Antibody mutations against a molybdopterin synthase sulfur carrier subunit

The target is the molybdopterin synthase sulfur carrier subunit from Flavobacteriaceae.

Target sequence: MEGLTVKAFGMIAEKLPEQEFKFPKKENTEELLASLYNEYPNLKDLDFSLAVNQQLIQQNTPLEGDEEIALLPPFSGG

Starting antibody Fv, with heavy chain (HC) and light chain (LC) each numbered sequentially: VH: EVQLVQSGAEVKKPGASVKVSCKASGYTFTDYGMHWVRQAPGQGLEWIGGILTQYGITKYRQKFQGRVTMTADTSTSTVYMELSSLRSEDTAVYYCARQEFDEEDLYPNGGLDVWGQGTLVTVSS VL: DVQVTQSPSSLSASVGDRVTITCRSSQSLVDDDGNTYLSWYLHKPGKAPQLLIYEVSNRASGVPDRFSGSGSGTDFTLTISSLQPEDFATYYCMQDDSGPRTFGQGTKVEIK

Backbone model:
């Protein structure tokens, strides 16, 4: 399928209408986050990390447009 | 059979670093997080930190923040713990232990059910 | 960090005795999914720790039914209904319900 696949985990998923959904292509992860915050403003209040194709990212990263995006809560004690 | 096999004993001087390995076998490595727990002589168990092996998400006890780094290599099913700026009070047996995390919510599912054999790290002048 | 405190620090008992060890947390251990992540471990010198009980009351695989766990909120109990020779060890509770995991200070069970 064209576009990004976004999966949210734990309490992040509770703030979204679906745990897994398609999202429009973006050129990089900064644009992706900006668009996610615009579409889902409740995400701005959450502490989460971003992974692209199961690799945790720590800086702006180019996207090809078909990646799997994970919105990951901090390491949970429970 | 599920196993966690740790690297051998280490003797270090104060100020040095140590890197202990924990190789997993017999289960799906990425379904579990890995924890490190130590016991100094005459003391109880002390949690150091943990890593979710699939994504590399880590949490460290605050007293170790800045001195410890945990990494996972999914191609070899191995977790590493590196502790730097060693002090004599870091002398302990270091254990790795796995904990299942639910694939969808990343919450723990069970306890620390399988433990490595332990690695003695001795820090002396 | 949530602290957990065990009582007693040590005890002496005979084979066949009923033994009760308590674990009290500094705050209630109910996480976002409504579960309580409180576990119990057995540790003998020279061996790795062994999981006995997870999520308050569930026995781990292979653990004899003389071990049971109970409790809620801030107060938790490990009970050994009839102590066996292999049960002389140090017992630890651990919470993983909020952030960093913490162990109790341990309870040493010694032969009387």
């Amino acid at each position: 399928m064209e576009g990004l696949t976004v999966k949210a985990f734990g309490m992040i998923a509770e703030k979204l209408p679906e745990q897994e959904f398609k999202f429009p292509k973006k050129e990089n992860t900064e644009e992706l986050l900006a668009s996610l915050y615009n579409e889902y403003p409740n995400l701005k209040d959450l502490d989460f990390s971003l992974a692209v194709n199961q690799q945790l990212i720590q800086q702006n990263t180019p996207l090809e447009g078909d990646e799997e995006i994970a919105l990951l809560p901090p390491f949970s004690g429970g | 059979e599920v196993q966690l096999v740790q690297s051998g004993a280490e003797v270090k001087k104060p100020g040095a670093s140590v890197k202990v390995s924990c190789k997993a076998s017999g289960y799906t490595f990425t379904d579990y997080g890995m924890h490190w727990v130590r016991q100094a002589p005459g003391q109880g168990l002390e949690w150091i930190g943990g890593i979710l092996t699939q994504y590399g998400i880590t949490k460290y006890r605050q007293k170790f923040q800045g001195r410890v780094t945990m990494t996972a290599d999914t191609s070899t099913s191995t977790v590493y713990m590196e502790l730097s700026s060693l002090r004599s009070e870091d002398t302990a047996v270091y254990y790795c232990a796995r904990q299942e995390f639910d694939e969808e919510d990343l919450y723990p599912n069970g306890g620390l059910d399988v433990w490595g054999q332990g690695t003695l790290v001795t820090v002396s002048s | 960090d949530v602290q957990v405190t065990q009582s007693p620090s040590s005890l002496s008992a005979s084979v066949g005795d009923r033994v009760t060890i308590t674990c009290r947390s500094s705050q209630s251990l109910v996480d976002d999914d409504g579960n309580t992540y409180l576990s119990w471990y057995l540790h003998k010198p020279g061996k790795a720790p062994q999981l006995l009980i997870y999520e308050v009351s569930n026995r781990a695989s292979g653990v004899p039914d003389r071990f049971s766990g109970s409790g809620s909120g801030t107060d938790f109990t490990l009970t050994i209904s009839s102590l066996q020779p292999e049960d002389f060890a140090t017992y630890y509770c651990m919470q993983d319900d909020s952030g960093p995991r913490t162990f109790g200070q341990g309870t040493k069970v010694e032969i009387k």

All structures and outcomes here come from computational prediction, not from an assay.

(1) The first mutant adds HC Leu106Phe and LC Pro100Ile to the starting design, our initial reference. HC Leu106, in CDR-H3, rests against target Phe9 and Pro73, while LC Pro100 makes no consistent contact. Following these mutations, the target is predicted to be bound less well. No reliable pose emerges, and the two effects cannot be separated.

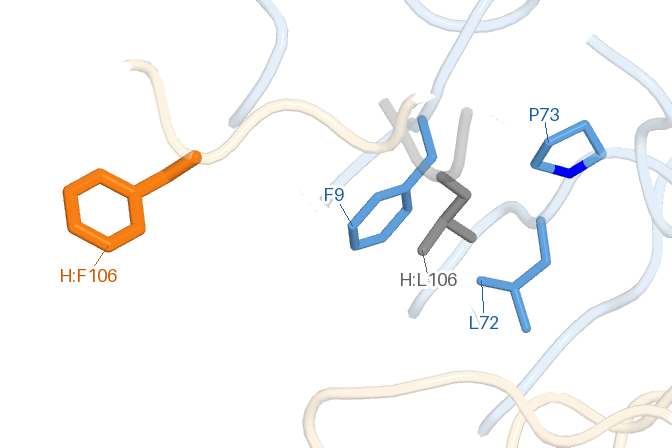
HC Leu106Phe overlaid on the reference pose, with the old side chain gray, the new one orange, and target Phe9, Leu72 and Pro73 blue. Only one of the repeated predictions is pictured each time, with dashes for its possible hydrogen bonds; some don't hold up in repeat predictions, and the text doesn't count them.

(2) LC Tyr37His, Asp97Tyr and Gly99Pro alter CDR-L1 and CDR-L3. LC Tyr37 grazes target Gly77, LC Asp97 grazes Gly77 and Gly78, and LC Gly99 has no steady partner. The mutant is predicted to be a poorer binder than the reference. Its placement is uncertain, so contacts offer no explanation.

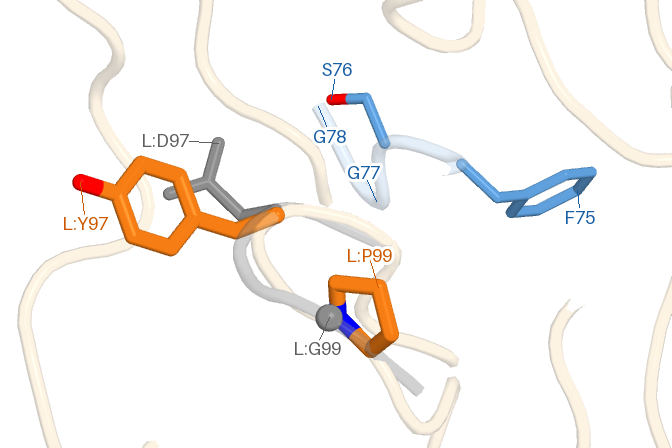
LC Asp97Tyr and Gly99Pro overlaid on the reference pose, with target Phe75 through Gly78.

(3) HC Gly50Val and Leu106Met come with LC Ser98Thr. HC Gly50 just reaches target Phe75, HC Leu106 lies on Phe9 and Pro73, and LC Ser98 has no regular contact. Modelled binding is diminished, with no dependable pose. Crowding near Phe75 or methionine's flexibility might contribute, but neither is tested alone.

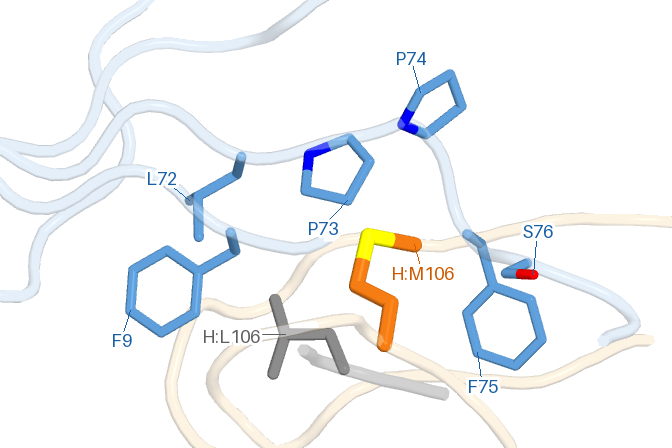
HC Leu106Met overlaid on the reference pose, with target Phe9 and Leu72 through Ser76.

(4) This mutant combines HC Tyr55Val, Leu106Ile and Pro108Asn. The tyrosine, in CDR-H2, covers target Ala51, Gln54, Ala70 and Leu72; the leucine meets Phe9 and Pro73, and the proline meets Gly77. The combination is predicted to weaken binding. The complex cannot be placed confidently, perhaps because three packing side chains change at once.

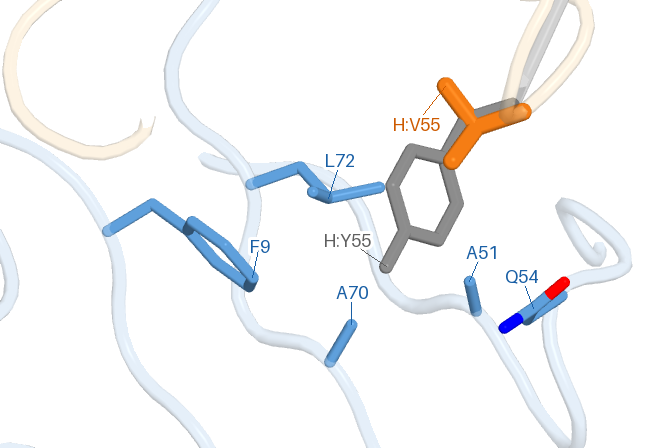
HC Tyr55Val overlaid on the reference pose, with target Phe9, Ala51, Gln54, Ala70 and Leu72.

(5) HC Leu106Gly is paired with LC Arg101Tyr. The leucine contacts target Phe9 and Pro73, and the arginine, in CDR-L3, lies against Phe75. Against the reference, this mutant loses on predicted affinity. No trustworthy pose results. Glycine offers no side chain for hydrophobic packing, a plausible cause that this pair cannot establish.

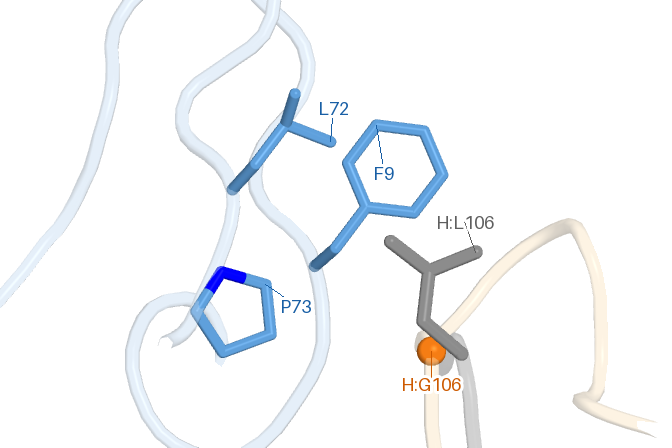
HC Leu106Gly with target Phe9, Leu72 and Pro73.

(6) HC Ile57Leu shifts a branch point in a CDR-H2 side chain that touches target Leu56, Leu72 and Phe75. With this mutation, the target is expected to be bound better, and the mutant becomes the reference. Leucine keeps Leu56 and Phe75 but gives up Leu72. The contacts do not explain the gain; a residue without beta branching may fit more comfortably.

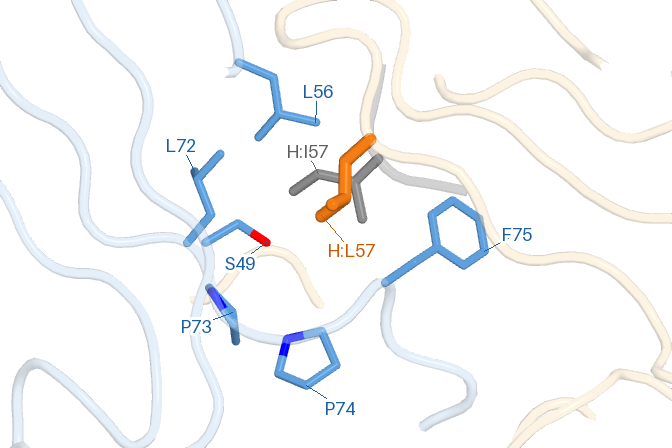
HC Ile57Leu with target Leu56, Leu72, Pro73 and Phe75.

(7) LC Asp97Ser removes a negative charge that skims target Gly77 and Gly78. The mutant is predicted to bind on par with the reference and is not kept. Serine makes the same light contacts, suggesting that the carboxylate contributes little.

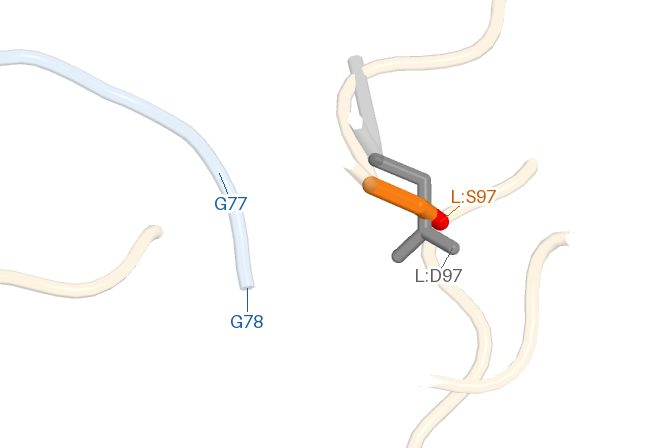
LC Asp97Ser with target Gly77 and Gly78.

(8) HC Tyr107Arg replaces a CDR-H3 ring lying against Gly78, the target's last residue. Computed binding is enhanced, and this mutant becomes the reference. Arginine only brushes target Ser76 and Gly77, but HC Pro108 gains packing against Gly77, and LC Asp97 forms a backbone-to-backbone hydrogen bond with Gly78. A flexible, positive side chain may help the target's tail, with its terminal carboxylate, settle into place.

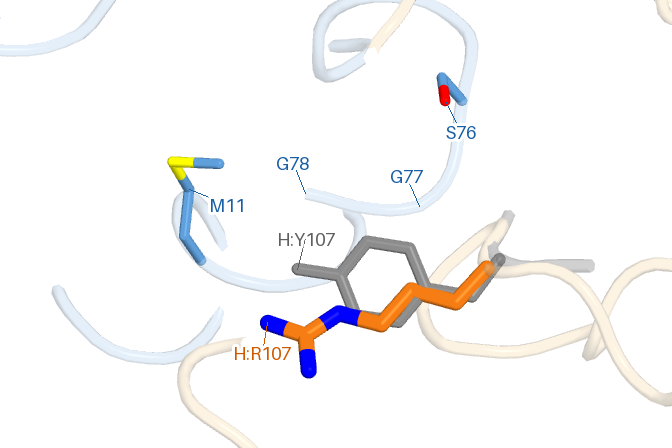
HC Tyr107Arg with target Met11, Ser76, Gly77 and Gly78.

(9) LC Gly99Leu adds bulk where glycine now lightly touches target Phe75 and Ser76. The mutation is predicted to weaken binding. Leucine presses against both residues, and target Gly77 gains contacts with HC Arg107, LC Tyr37 and LC Asp96 while losing HC Pro108. The bulk may push the tail into a less favorable arrangement, so added contacts need not help.

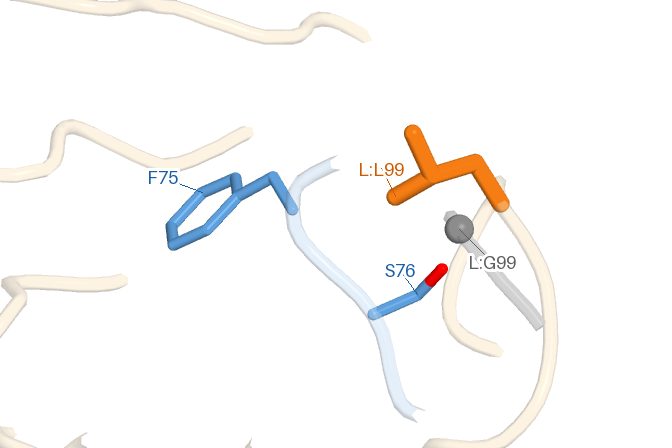
LC Gly99Leu with target Phe75 and Ser76.

(10) HC Tyr55Asp replaces the ring that now spans target Phe9, Ala51, Gln54, Ala70 and Leu72. Against the reference, this mutant loses heavily on predicted affinity. No reliable pose remains. A short, charged side chain is probably a poor match for this largely nonpolar patch on and around the target's strands.

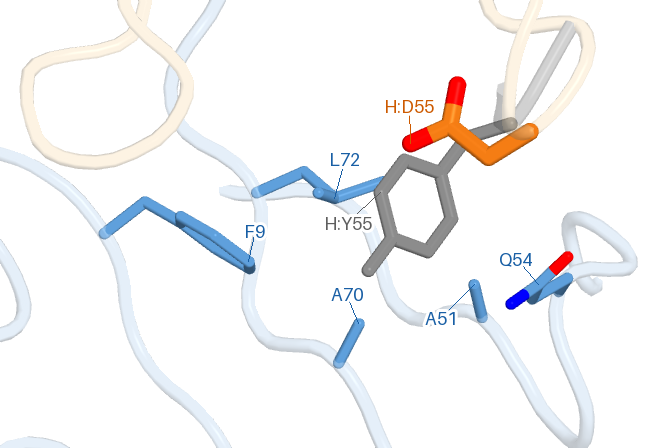
HC Tyr55Asp overlaid on the reference pose, with target Phe9, Ala51, Gln54, Ala70 and Leu72.

(11) HC Asp105Tyr changes a CDR-H3 residue in glancing contact with target Phe9, Gly10 and Pro73. Following it, the target is predicted to be bound less well. Tyrosine merely grazes Phe9 and Gly10, so its ring adds no real packing. The contacts leave the loss largely unexplained.

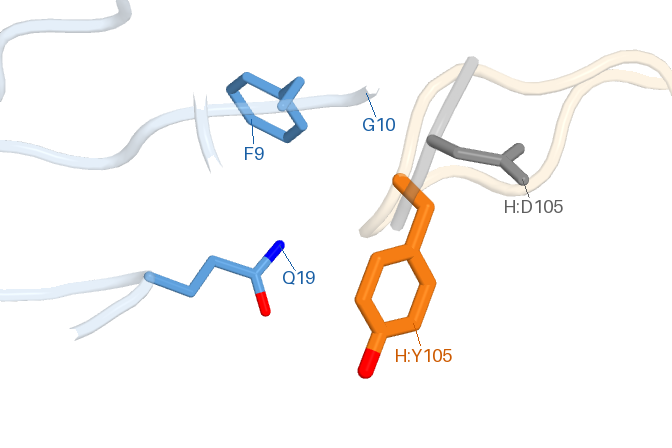
HC Asp105Tyr with target Phe9, Gly10 and Gln19.

(12) HC Leu52Phe enlarges a CDR-H2 side chain resting on target Phe75. The result is modelled as a poorer binder than the reference. The ring still meets Phe75, but hydrogen bonds from the HC Glu104 backbone to target Gln19 and from the LC Asp97 backbone to target Gly78 disappear. The extra volume may shift the target away from these partners.

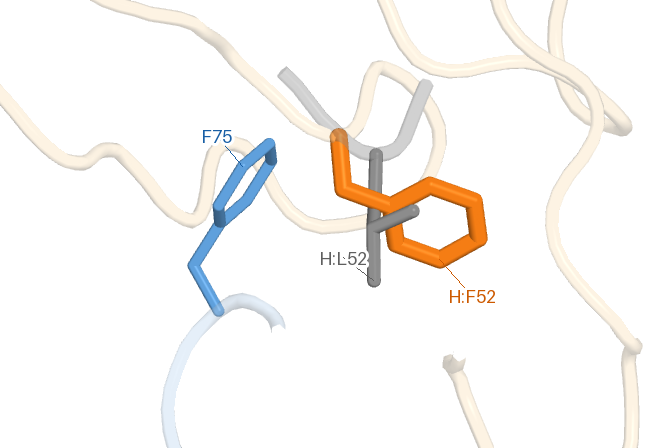
HC Leu52Phe with target Phe75.

(13) HC Tyr55Ser keeps a hydroxyl but removes the ring over target Phe9, Ala51, Gln54, Ala70 and Leu72. Predicted binding is greatly diminished, and the pose is uncertain. Since neutral serine suffers as aspartate does, the missing ring is a likelier cause than charge alone.

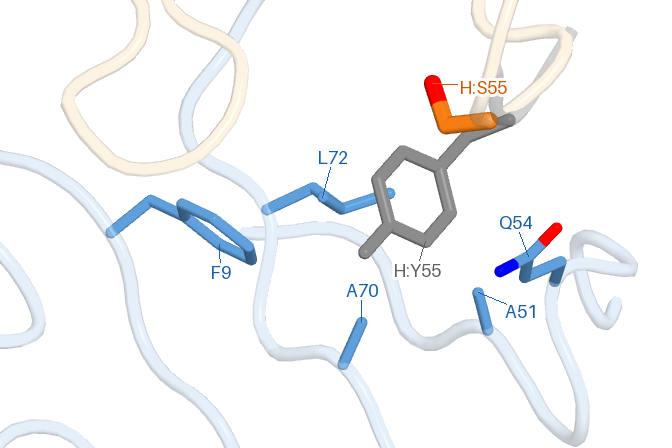
HC Tyr55Ser overlaid on the reference pose, with target Phe9, Ala51, Gln54, Ala70 and Leu72.

(14) LC Arg101Leu replaces an arginine that now skims target Phe75, Ser76 and Gly77. It is predicted to weaken binding sharply. Leucine retains only a faint contact with Phe75, although LC Tyr37, Asp96 and Asp97 gain contacts with the target's terminal glycines. This position may need a longer side chain with a polar tip.

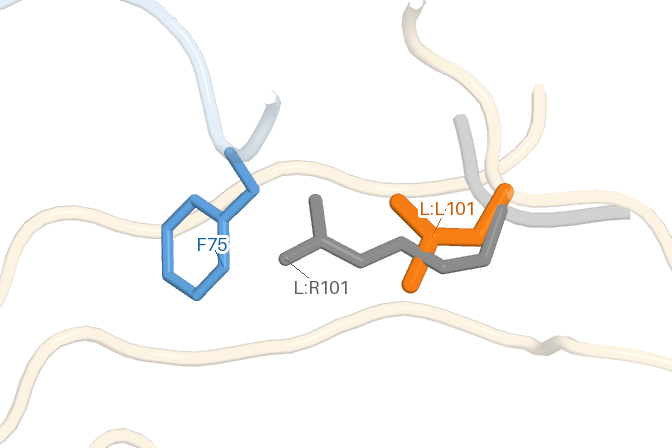
LC Arg101Leu with target Phe75, the reference binder overlaid on the mutant's pose.

(15) HC Leu106Phe now appears alone, again replacing the leucine on target Phe9 and Pro73. Against the reference, it loses on computed affinity. The ring also reaches Leu72, and new contacts form elsewhere, but the hydrogen bonds from HC Glu104 to target Gln19 and LC Asp97 to target Gly78 are lost. As at HC 52, a larger side chain may disturb the wider fit.

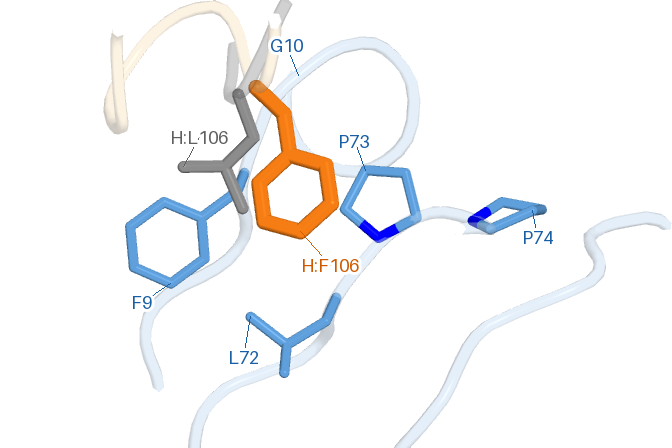
HC Leu106Phe with target Phe9, Gly10, Leu72, Pro73 and Pro74.

(16) HC Gly33Tyr accompanies HC Arg107Lys. The glycine, in CDR-H1, has no consistent contact, and the arginine brushes target Ser76 and Gly77. With both mutations, the target is predicted to be bound far better, giving a new reference. The tyrosine packs against target Phe75, while HC Leu52, Leu57 and Phe101 cease to. The lysine meets target Gly78, and HC Gln54 meets target Gln54. The new ring may seat Phe75 better, though neither mutation can take the credit alone.

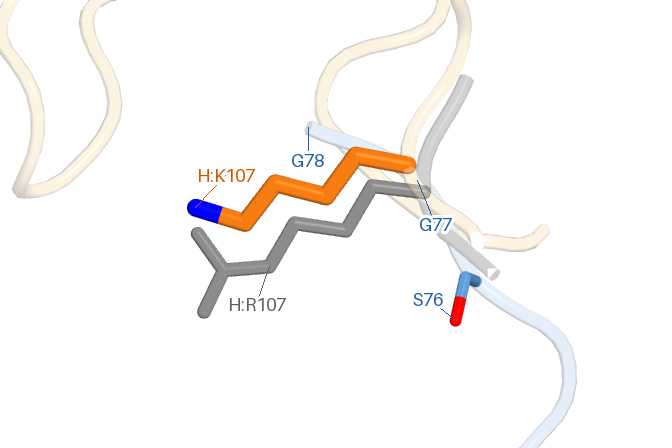
HC Arg107Lys with target Ser76, Gly77 and Gly78.

(17) HC Leu57Gln joins LC Gly99Ala and Arg101Tyr. The leucine touches target Leu56, the glycine grazes Phe75 through Gly77, and the arginine now hydrogen-bonds to the Ser76 backbone. The mutant is predicted to be a better binder and becomes the reference. Glutamine packs against target Leu56 and Phe75 and hydrogen-bonds to the Pro73 backbone, while alanine just reaches Phe75. LC Tyr101 and HC Tyr33 both pack against and hydrogen-bond to target Ser76. HC Lys107 moves to target Gly77, and HC Pro108 and LC Asp31 lose their packing on the tail. The new hydrogen bonds may explain the gain, but no mutation is isolated.

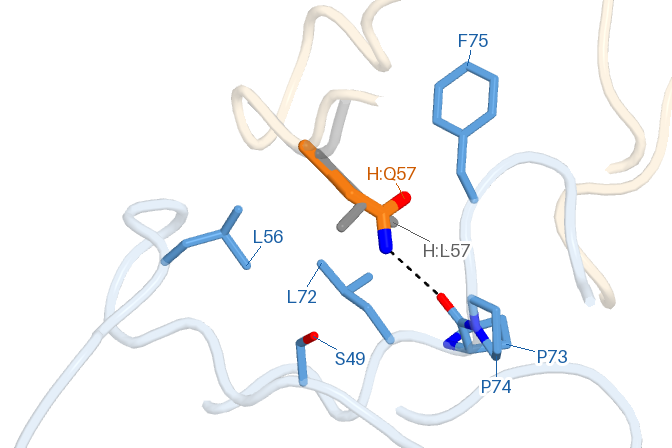
HC Leu57Gln with target Leu56, Leu72, Pro73 and Phe75.

(18) This mutant carries HC Tyr33His, Lys59Ile and Lys107Ser. HC Tyr33 holds target Phe75 and Ser76, HC Lys59 lies on Phe75, and HC Lys107 on Gly77. Modelled binding is greatly diminished. Histidine and isoleucine still meet Phe75, but serine only grazes Gly77 and Gly78. Although the terminal glycines find other partners, both HC 33 and LC Tyr101 lose their hold on target Ser76. That loss is a plausible cause, which cannot be assigned to one mutation.

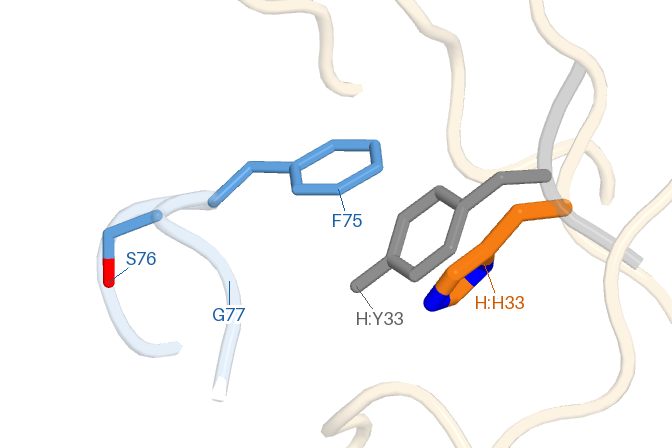
HC Tyr33His with target Phe75, Ser76 and Gly77.

The best design overall is mutant 17, which has a confidently modelled interface and is predicted to bind far better than the start. It carries HC Gly33Tyr, Ile57Gln and Tyr107Lys, with LC Gly99Ala and Arg101Tyr.

Final sequence: VH: EVQLVQSGAEVKKPGASVKVSCKASGYTFTDYYMHWVRQAPGQGLEWIGGILTQYGQTKYRQKFQGRVTMTADTSTSTVYMELSSLRSEDTAVYYCARQEFDEEDLKPNGGLDVWGQGTLVTVSS VL: DVQVTQSPSSLSASVGDRVTITCRSSQSLVDDDGNTYLSWYLHKPGKAPQLLIYEVSNRASGVPDRFSGSGSGTDFTLTISSLQPEDFATYYCMQDDSAPYTFGQGTKVEIK

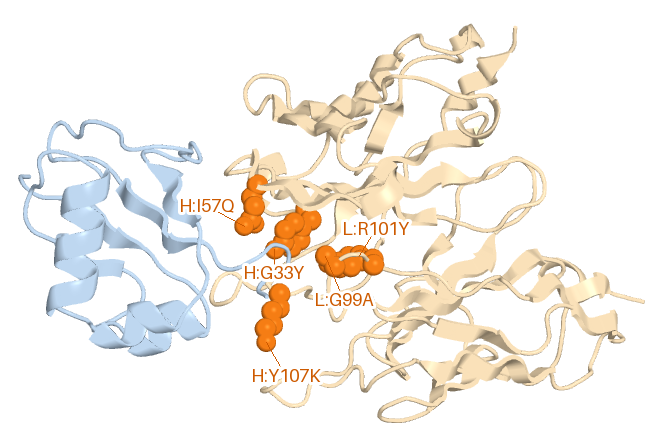
The final complex, with the target pale blue, the binder pale orange, and side chains that differ from the start as orange spheres.

For this target, the predictions favor a binder that covers the nonpolar surface and holds the C-terminal tail. The surface calls for tyrosine at HC 55, over target Ala51, Ala70 and Leu72, and leucine at HC 106, against target Phe9 and Pro73. Nearby, the CDR-H3 backbone hydrogen-bonds to target Gly10 and Gln19.

Along the tail, the favored design surrounds target Phe75 with HC Tyr33, His35, Gln57 and Lys59. It uses side chains that both pack and hydrogen-bond, HC Tyr33 and LC Tyr101, at target Ser76, and a long, positive residue at HC 107 near the terminal glycines. The final residues at all five mutated positions arrive in combinations, so their separate contributions remain uncertain.

The predictions disfavor small polar residues at HC 55, leucine at LC 99 or LC 101, and aromatic replacements at HC 52, 105 and 106, even where the new side chain touches more of the target.